# Side-chain substitutions in a minibinder against a bacterial DUF2442 domain

A lone cysteine, the only one in the target, lay on a strand within a binding site rich in aspartates. The target was a bacterial DUF2442 domain-containing protein, and the binder was an 83-residue minibinder. All structures and effects described here came from computational prediction, and none was measured.

Target sequence: MIRRIQKFEALPELQLFVRFDDGKAVVYDVLDDVRDIPSYAPLETVPGLFAQVQLDQSRTCVFWNEDIDLPSDVIYDFGREVSDSTTSIES

Starting binder sequence: QKYRYRKGFRFVKSTRLSEDLRMDFFIQPGTTIYEVVVDYKGRVYVVEIDGLGLTEEKVKRRAIRRLLRSVPPDFKKELRKYQ

In silico complex, binder last:
């Protein structure tokens, strides 16, 4: 199923907040992918890189560079669902 | 490579990554939506990828990345070879 991202935000500790066009919002732990995919190590080891996350043209993938991306449906399926109030979860 | 379309899709190409792993690419006519059919040891997985702005090679790479989190460990190990 195609899942389009409406809004996203890099959070501390390699987490992403993502809201989809259907209204679902999740917090996704990118550290799992860093541990699982060796080429993702720069997300943890390069200061500031994680915060530079961008959304692709179709709004179905976020990316940091040509080598590091994350499909929206993975975020949708494996993220922890949250209320759409991430502005109140500021730490 | 068959000329019989999946319902609502047109065949694009097939790629065999290994003896046990094959990927067949279909596109929904008039869109950028791919349906990628992945066969590993006779187990079939289907993923949808929006290919807007992507080469076919990048569509393949995204299909692999999509599957990594959702497949059994033996298949995950095989997929890592193609990242």

The binder initially faced the target with its fourth strand, an adjoining loop and two helices. Each step was compared with the working design, the best sequence found up to that point.

## 1. I49V and K76R

With I49V and K76R together, predicted binding was reduced. Binder position 49, in the fourth strand, only grazed target Ile2 with either side chain. In the second helix, Lys76 had formed a salt bridge with target Asp36, whereas arginine found no lasting partner despite carrying the same charge. Binder Arg65 also lost its hydrogen bond to target Tyr40 and its contact with Pro71. These losses may explain the result, although neither substitution was tested alone. Both were discarded.

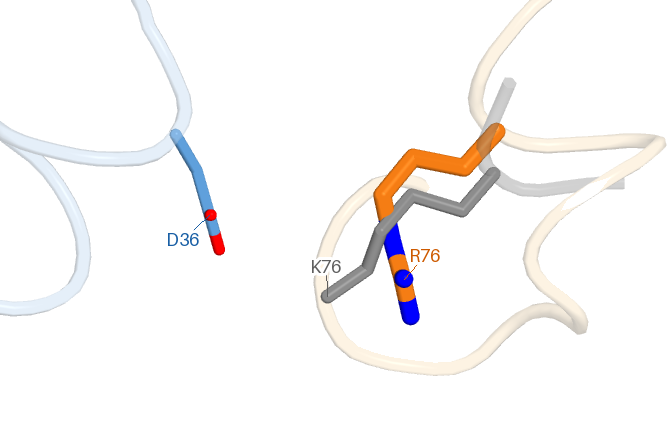
K76R near target Asp36, with the old side chain in gray, the new one in orange and target residues in blue. Dashes in these pictures mark polar contacts in a single prediction; a bond that most other predictions lack is treated as absent in the text.

## 2. I33L and D50N

The variant carrying I33L and D50N was far less likely to bind, by the model. It could not be placed reliably on the target, so its contacts were unknown. Binder Ile33, in the third strand, had only brushed target Arg4, while Asp50, in the fourth, had formed a salt bridge with Arg4 and rested against Ser58. Asparagine resembles aspartate in shape but lacks its charge, making the lost ion pair a plausible cause. An effect of I33L could not be excluded, and neither was kept.

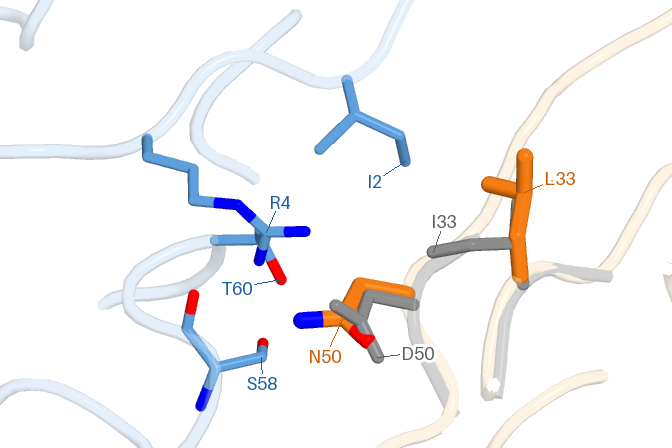
D50N and I33L, with the variant superimposed on the earlier design's pose, near target Ile2, Arg4, Ser58 and Thr60.

## 3. R62Y

R62Y reduced predicted binding sharply. Arg62, in the binder's first helix, had lain against target Cys61 while forming salt bridges with Asp56 and Asp69. Tyrosine touched target Cys61, Asp69 and Pro71 but could not supply a positive charge. Binder Arg61 picked up a salt bridge to target Asp69, and binder Leu68 met target Ile37, evidently without making up the loss. Arg62 was retained.

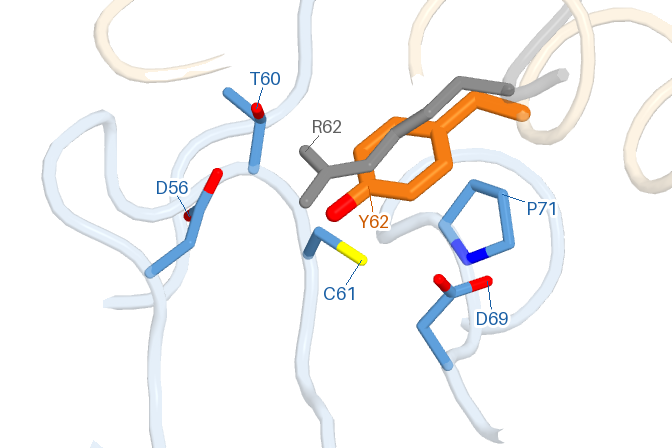
R62Y beside target Asp56, Thr60, Cys61, Asp69 and Pro71.

## 4. R65K

R65K was expected to hurt binding severely. From the first helix, binder Arg65 had packed against target Tyr40 and Pro71, hydrogen-bonded to Tyr40 and the Asp67 backbone, and paired with Asp69. Lysine preserved only the Tyr40 hydrogen bond and the Asp69 salt bridge. Elsewhere, binder Arg62 lost its salt bridge to target Asp69, and binder Lys76 and Arg80 each lost a link to target Asp36. Positive charge alone was therefore insufficient, perhaps because lysine packed less well than the broad, flat end of arginine. The substitution was rejected.

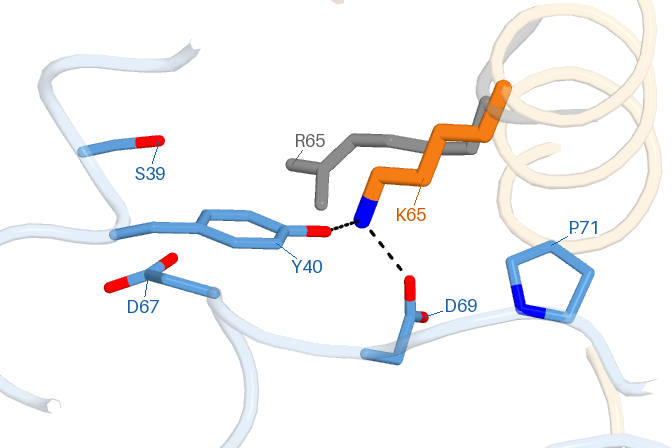
R65K among target Ser39, Tyr40, Asp67, Asp69 and Pro71.

## 5. R61Q and S70Y

With R61Q and S70Y, both in the first helix, predicted binding was improved. Binder Ser70 had scarcely reached target Phe78. The larger tyrosine lay against target Asp77 and Phe78 and hydrogen-bonded to Asp77 and the Asp73 backbone, a good match for a patch that was partly aromatic and partly polar. Gln61 gave up the hydrogen bond that arginine had made to the target Glu66 backbone and formed no persistent contact. Binder Arg66 gained contact with target Pro71 and lost its salt bridge to Asp77. This step could not apportion the gain, and both substitutions entered the working design.

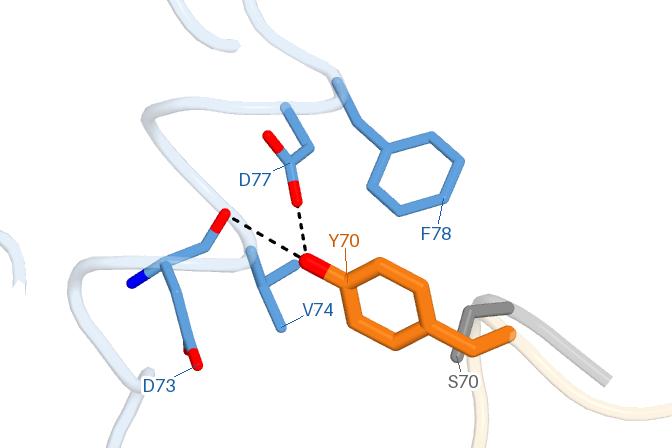
S70Y beside target Asp73, Val74, Asp77 and Phe78.

## 6. Q61R

The reversion Q61R made the design less likely to bind, by the model. Arginine restored the hydrogen bond to the target Glu66 backbone and added a salt bridge with Asp67, where glutamine had engaged nothing consistently. The contacts thus did not explain the outcome. The comparison did show that glutamine was preferred in its own right when binder Tyr70 was present, and Gln61 stayed.

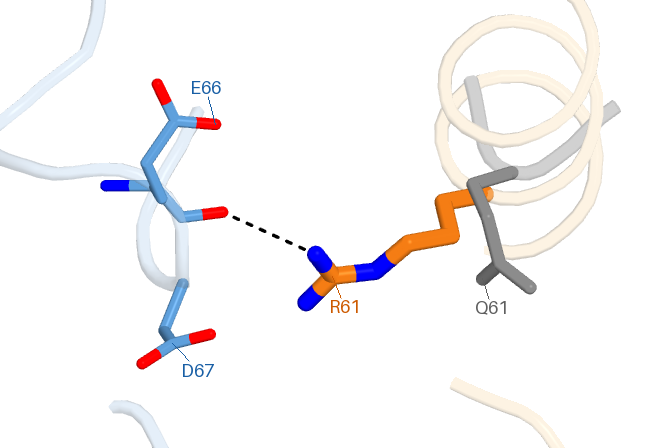
Q61R near target Glu66 and Asp67.

## 7. R62F

For R62F, predicted binding was greatly reduced. Phenylalanine rested against target Cys61 and Asp69, but the salt bridges from binder Arg62 to target Asp56 and Asp69 disappeared. As with tyrosine in step 3, a neutral ring seemed a poor replacement for a cation between carboxylates. The working design kept arginine.

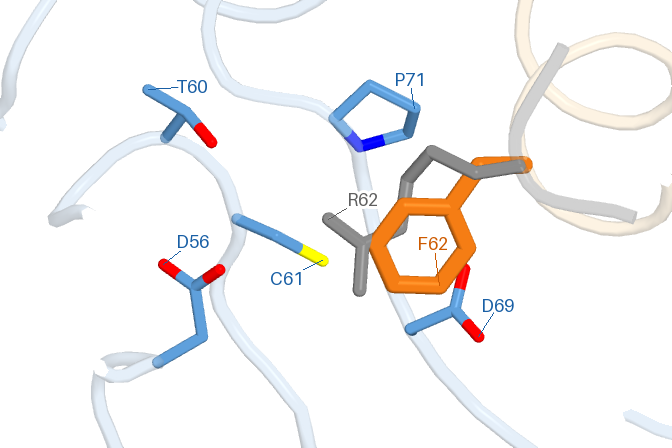
R62F beside target Asp56, Thr60, Cys61, Asp69 and Pro71.

## 8. R66T

R66T was expected to help binding. Binder Arg66, in the first helix, had touched target Pro71 and Asp73 and formed a salt bridge with the latter. Threonine kept only the Pro71 contact, so the contacts offered no direct explanation for the gain. A compact side chain may have fitted more easily among its large neighbors, or eased repulsion along an arginine-rich helix. Thr66 was carried forward.

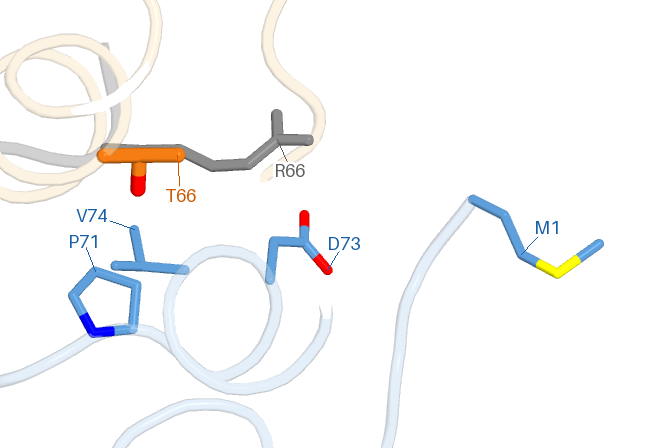
R66T near target Met1, Pro71, Asp73 and Val74.

## 9. R62M and R65H

Combining R62M with R65H reduced predicted binding. Binder Met62 still touched target Cys61 but could not pair with Asp56 or Asp69. In the working design, binder Arg65 now formed a salt bridge with target Asp33, packed against Ile37, Tyr40 and Pro71, and hydrogen-bonded to Tyr40 and the Asp69 backbone. Histidine held on to target Tyr40 and Pro71 and hydrogen-bonded to Asp69, but lost Asp33 and Ile37. Binder Gln83 gained contact with target Ile37. The loss of charge at position 62 fitted earlier results, though either substitution could have contributed, and both were dropped.

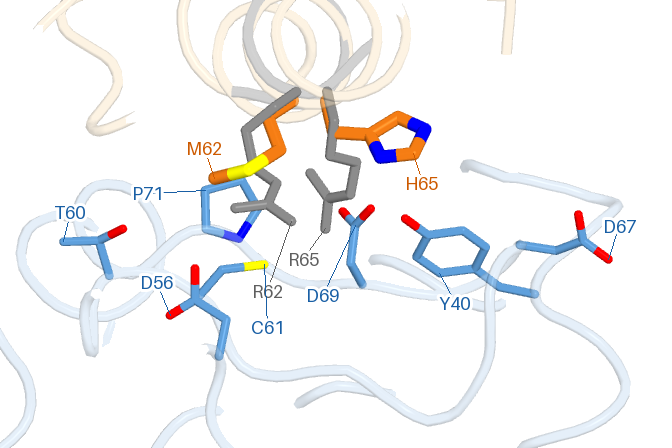
R65H and R62M among target Tyr40, Asp56, Thr60, Cys61, Asp67, Asp69 and Pro71.

## 10. R62H and Y70R

R62H with Y70R gave a design that was less likely to bind, by the model. Binder His62 touched target Cys61 and hydrogen-bonded to Asp69, in place of arginine's salt bridges. Binder Arg70 preserved much of tyrosine's footprint, including contact with target Phe78, and added salt bridges to Asp73 and Asp77. Among other shifts, binder Glu48, Arg65 and Thr66 lost links to target Met1, Asp33 and Pro71, respectively. New ion pairs at position 70 apparently did not offset the losses, but the separate effects were unresolved. Neither substitution was adopted.

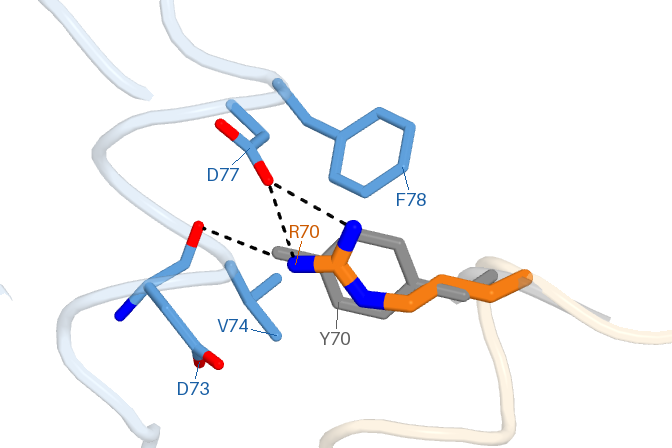
Y70R beside target Asp73, Val74, Asp77 and Phe78.

## 11. M23F and R69H

After M23F and R69H, predicted binding was essentially unchanged. Binder position 23, in the second strand, stayed out of regular contact with the target. In the first helix, binder Arg69 had hydrogen-bonded to target Tyr28 and packed against Val74 and Phe78. Histidine kept that packing and hydrogen-bonded to Asp33 instead. Binder Arg65 lost its salt bridge to target Asp33, and binder Arg62 replaced Thr66 against target Pro71. The preserved nonpolar contacts may have made the exchange tolerable, but the working design remained as it was.

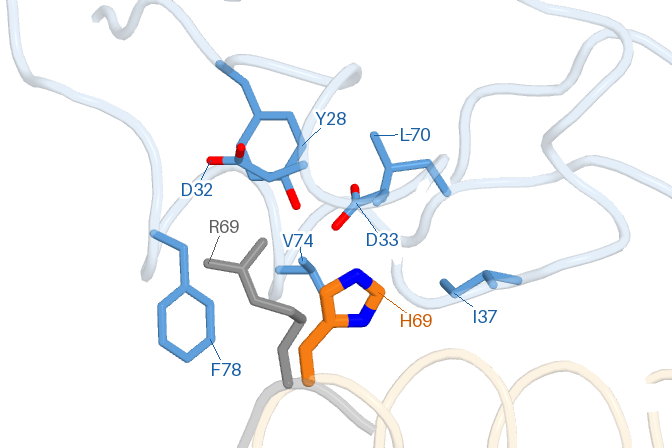
R69H among target Tyr28, Asp32, Asp33, Ile37, Leu70, Val74 and Phe78.

## 12. R65M and R69H

The pair R65M and R69H was expected neither to help nor to hurt appreciably. Binder Met65 lost all of arginine's polar interactions but still packed against target Ile37, Tyr40 and Pro71. Binder His69 touched target Asp33, Ile37, Tyr40 and Val74, giving up Tyr28 and Phe78. Binder Tyr70 also reached target Val74, and binder Gln83 hydrogen-bonded to target Ser39. Set against lysine in step 4, this suggested that packing mattered more than charge at position 65, although His69 may have compensated. The pair was not kept.

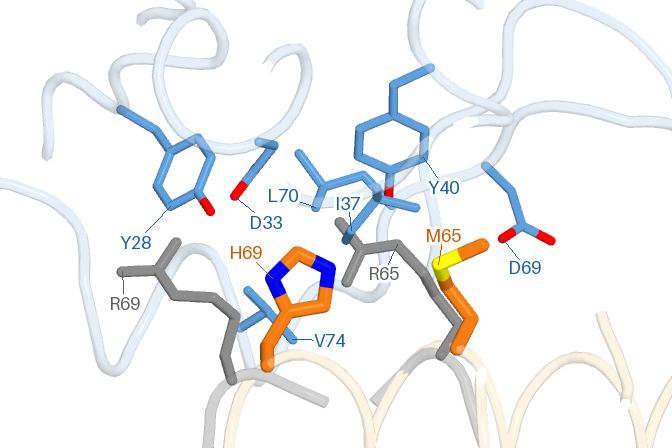
R69H and R65M among target Tyr28, Asp33, Ile37, Tyr40, Asp69, Leu70 and Val74.

## 13. R69M

R69M alone left predicted binding about the same. Methionine maintained contact with target Val74 and Phe78 while giving up the hydrogen bond to Tyr28. That bond and the positive charge thus appeared dispensable, with binder Arg69 probably serving mainly to cover nonpolar surface. With no gain from the exchange, arginine stayed.

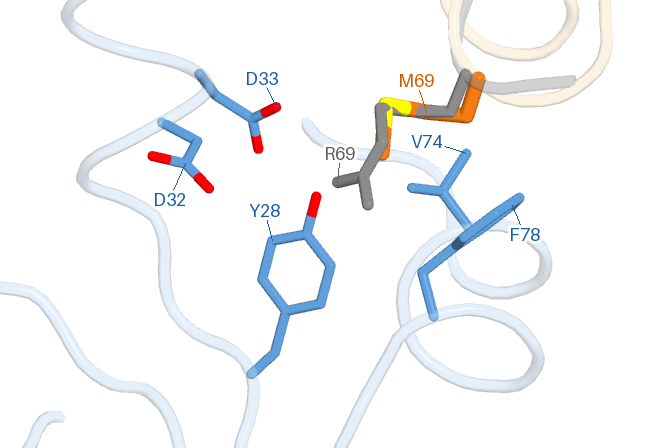
R69M near target Tyr28, Asp32, Asp33, Val74 and Phe78.

## 14. D50M

With D50M, the design was much less likely to bind, by the model. Binder Met50 spread across target Ile2, Arg4, Ser58 and Thr60, with backbone hydrogen bonds to Ser58 and Thr60, but the salt bridge to Arg4 was gone. Nearby, binder Glu48 lost its hydrogen bond to target Met1, and binder Leu52 withdrew from target Ser58. Together with step 2, this pointed to a need for negative charge opposite target Arg4 that broader contact could not replace. Asp50 was retained.

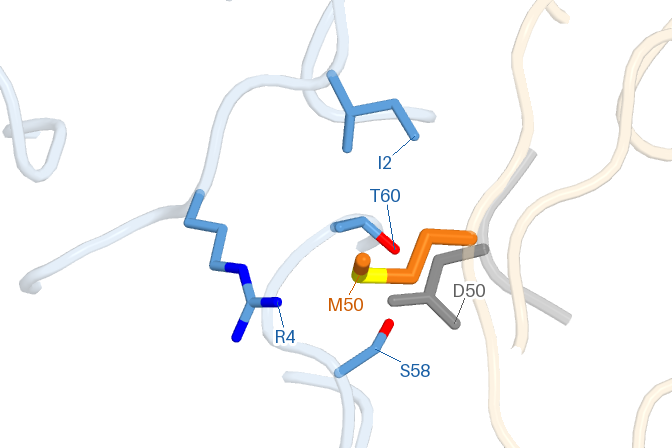
D50M beside target Ile2, Arg4, Ser58 and Thr60.

## 15. E48M and K58R

E48M and K58R together had little effect on predicted binding. In the fourth strand, binder Met48 still touched target Ile2 but lacked glutamate's hydrogen bond to the Met1 backbone. In the first helix, binder Arg58 kept lysine's hydrogen bond to the target Glu66 backbone and moved its salt bridge from Asp69 to Glu66. Binder Arg65 lost its pairing with target Asp33. One acidic partner seemed to serve position 58 about as well as another, and neither substitution was carried forward.

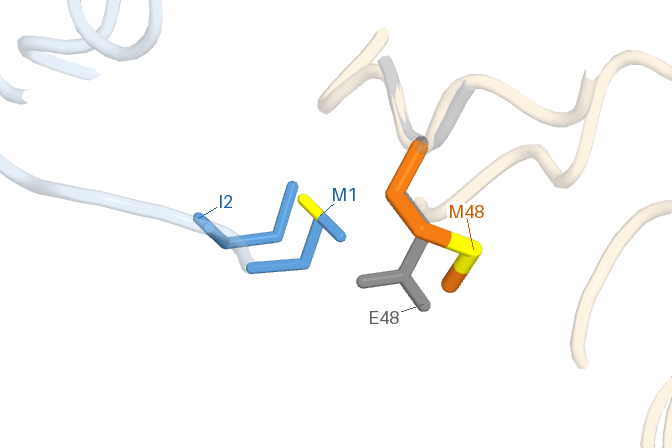
E48M near target Met1 and Ile2.

## 16. Y70W

Y70W was expected to hurt binding. Tryptophan still met target Phe78 but lost tyrosine's packing against Asp77 and its hydrogen bonds to Asp77 and the Asp73 backbone. Binder Thr66 gained contact with target Val74. A larger aromatic ring was evidently not enough, probably because it lacked a polar group placed to reach the acidic edge of this patch. Tyr70 remained.

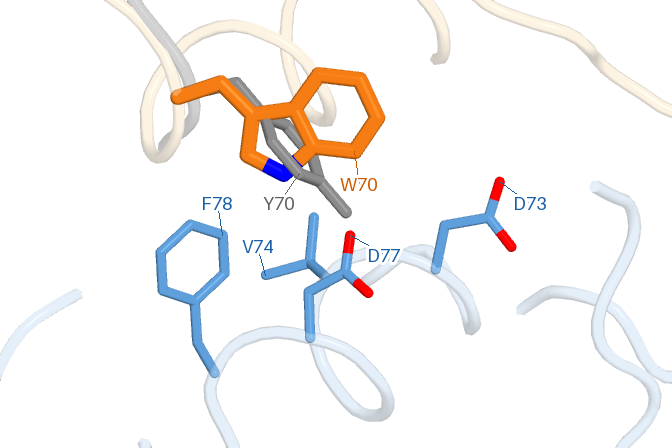
Y70W beside target Asp73, Val74, Asp77 and Phe78.

## 17. E48S and G53W

With E48S and G53W, predicted binding was largely unchanged. Binder Ser48 stayed in touch with target Ile2 without the hydrogen bond to the Met1 backbone, again suggesting that this bond mattered little. In the loop after the fourth strand, Trp53 lay against target Gln57, which glycine had hardly reached. The added bulk brought no net benefit in this combination, and both substitutions were set aside.

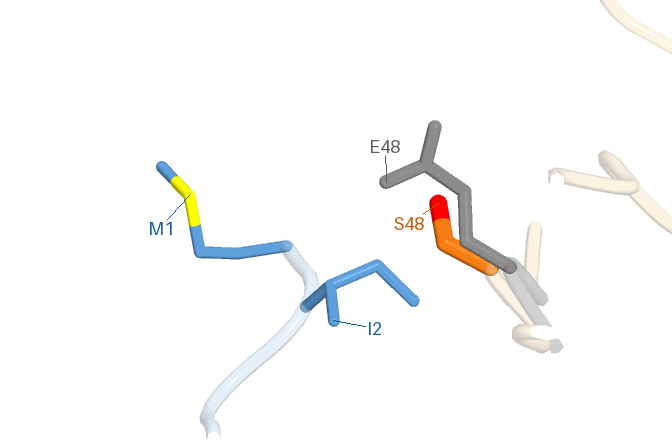
E48S near target Met1 and Ile2.

## 18. E48D and R65E

E48D combined with R65E reduced predicted binding drastically. Binder Asp48 kept only the contact with target Ile2, as methionine and serine had in variants that were tolerated. Binder Glu65 lost arginine's packing and polar contacts and brought a negative charge near target Asp69. Binder Thr66, Arg69 and Lys76 also lost links to target Pro71, Tyr28 and Asp36, respectively. Repulsion and lost packing at position 65 were the likelier causes, though they were not isolated. The variant was rejected.

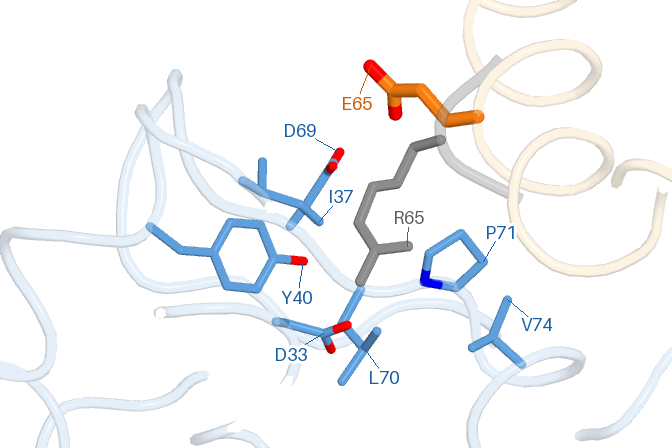
R65E among target Asp33, Ile37, Tyr40, Asp69, Leu70, Pro71 and Val74.

## The best design and the target's preferences

The best design was the one obtained in step 8, carrying R61Q, R66T and S70Y. It was far more likely to bind than the starting design, by the model, and its interface was predicted with confidence.

Final binder sequence: QKYRYRKGFRFVKSTRLSEDLRMDFFIQPGTTIYEVVVDYKGRVYVVEIDGLGLTEEKVKQRAIRTLLRYVPPDFKKELRKYQ

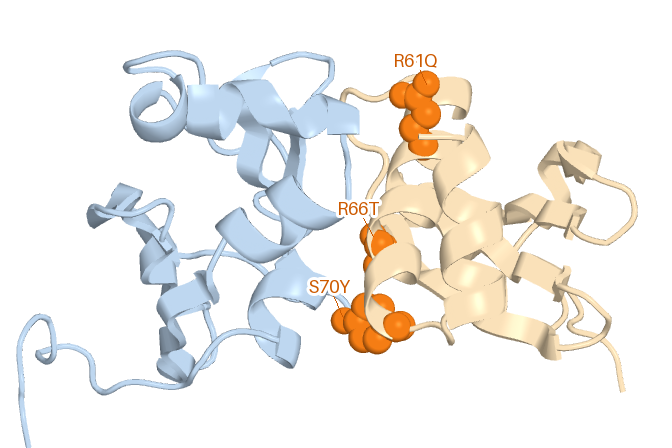
The whole final complex, with the target in pale blue, the binder in pale orange and side chains that differed from the start as orange spheres.

The predictions favored charge at particular binder positions: aspartate at 50, opposite target Arg4, and arginine at 62, over target Cys61 and between Asp56 and Asp69. At binder position 65 they favored a side chain able to cover target Ile37, Tyr40 and Pro71, either arginine or, alongside His69, methionine. Tyrosine suited binder position 70, joining contact with target Phe78 to hydrogen bonds with Asp73 and Asp77. Binder position 69 accepted several side chains that reached target Val74, and position 48 appeared permissive. Lys76, opposite target Asp36, was best left in place on limited evidence.

The predictions disfavored neutral residues at binder positions 50 and 62, lysine or glutamate at 65, and tryptophan at 70. Nor did this acidic target reward arginine everywhere, since glutamine at binder position 61 and threonine at 66 were preferred even at the cost of salt bridges.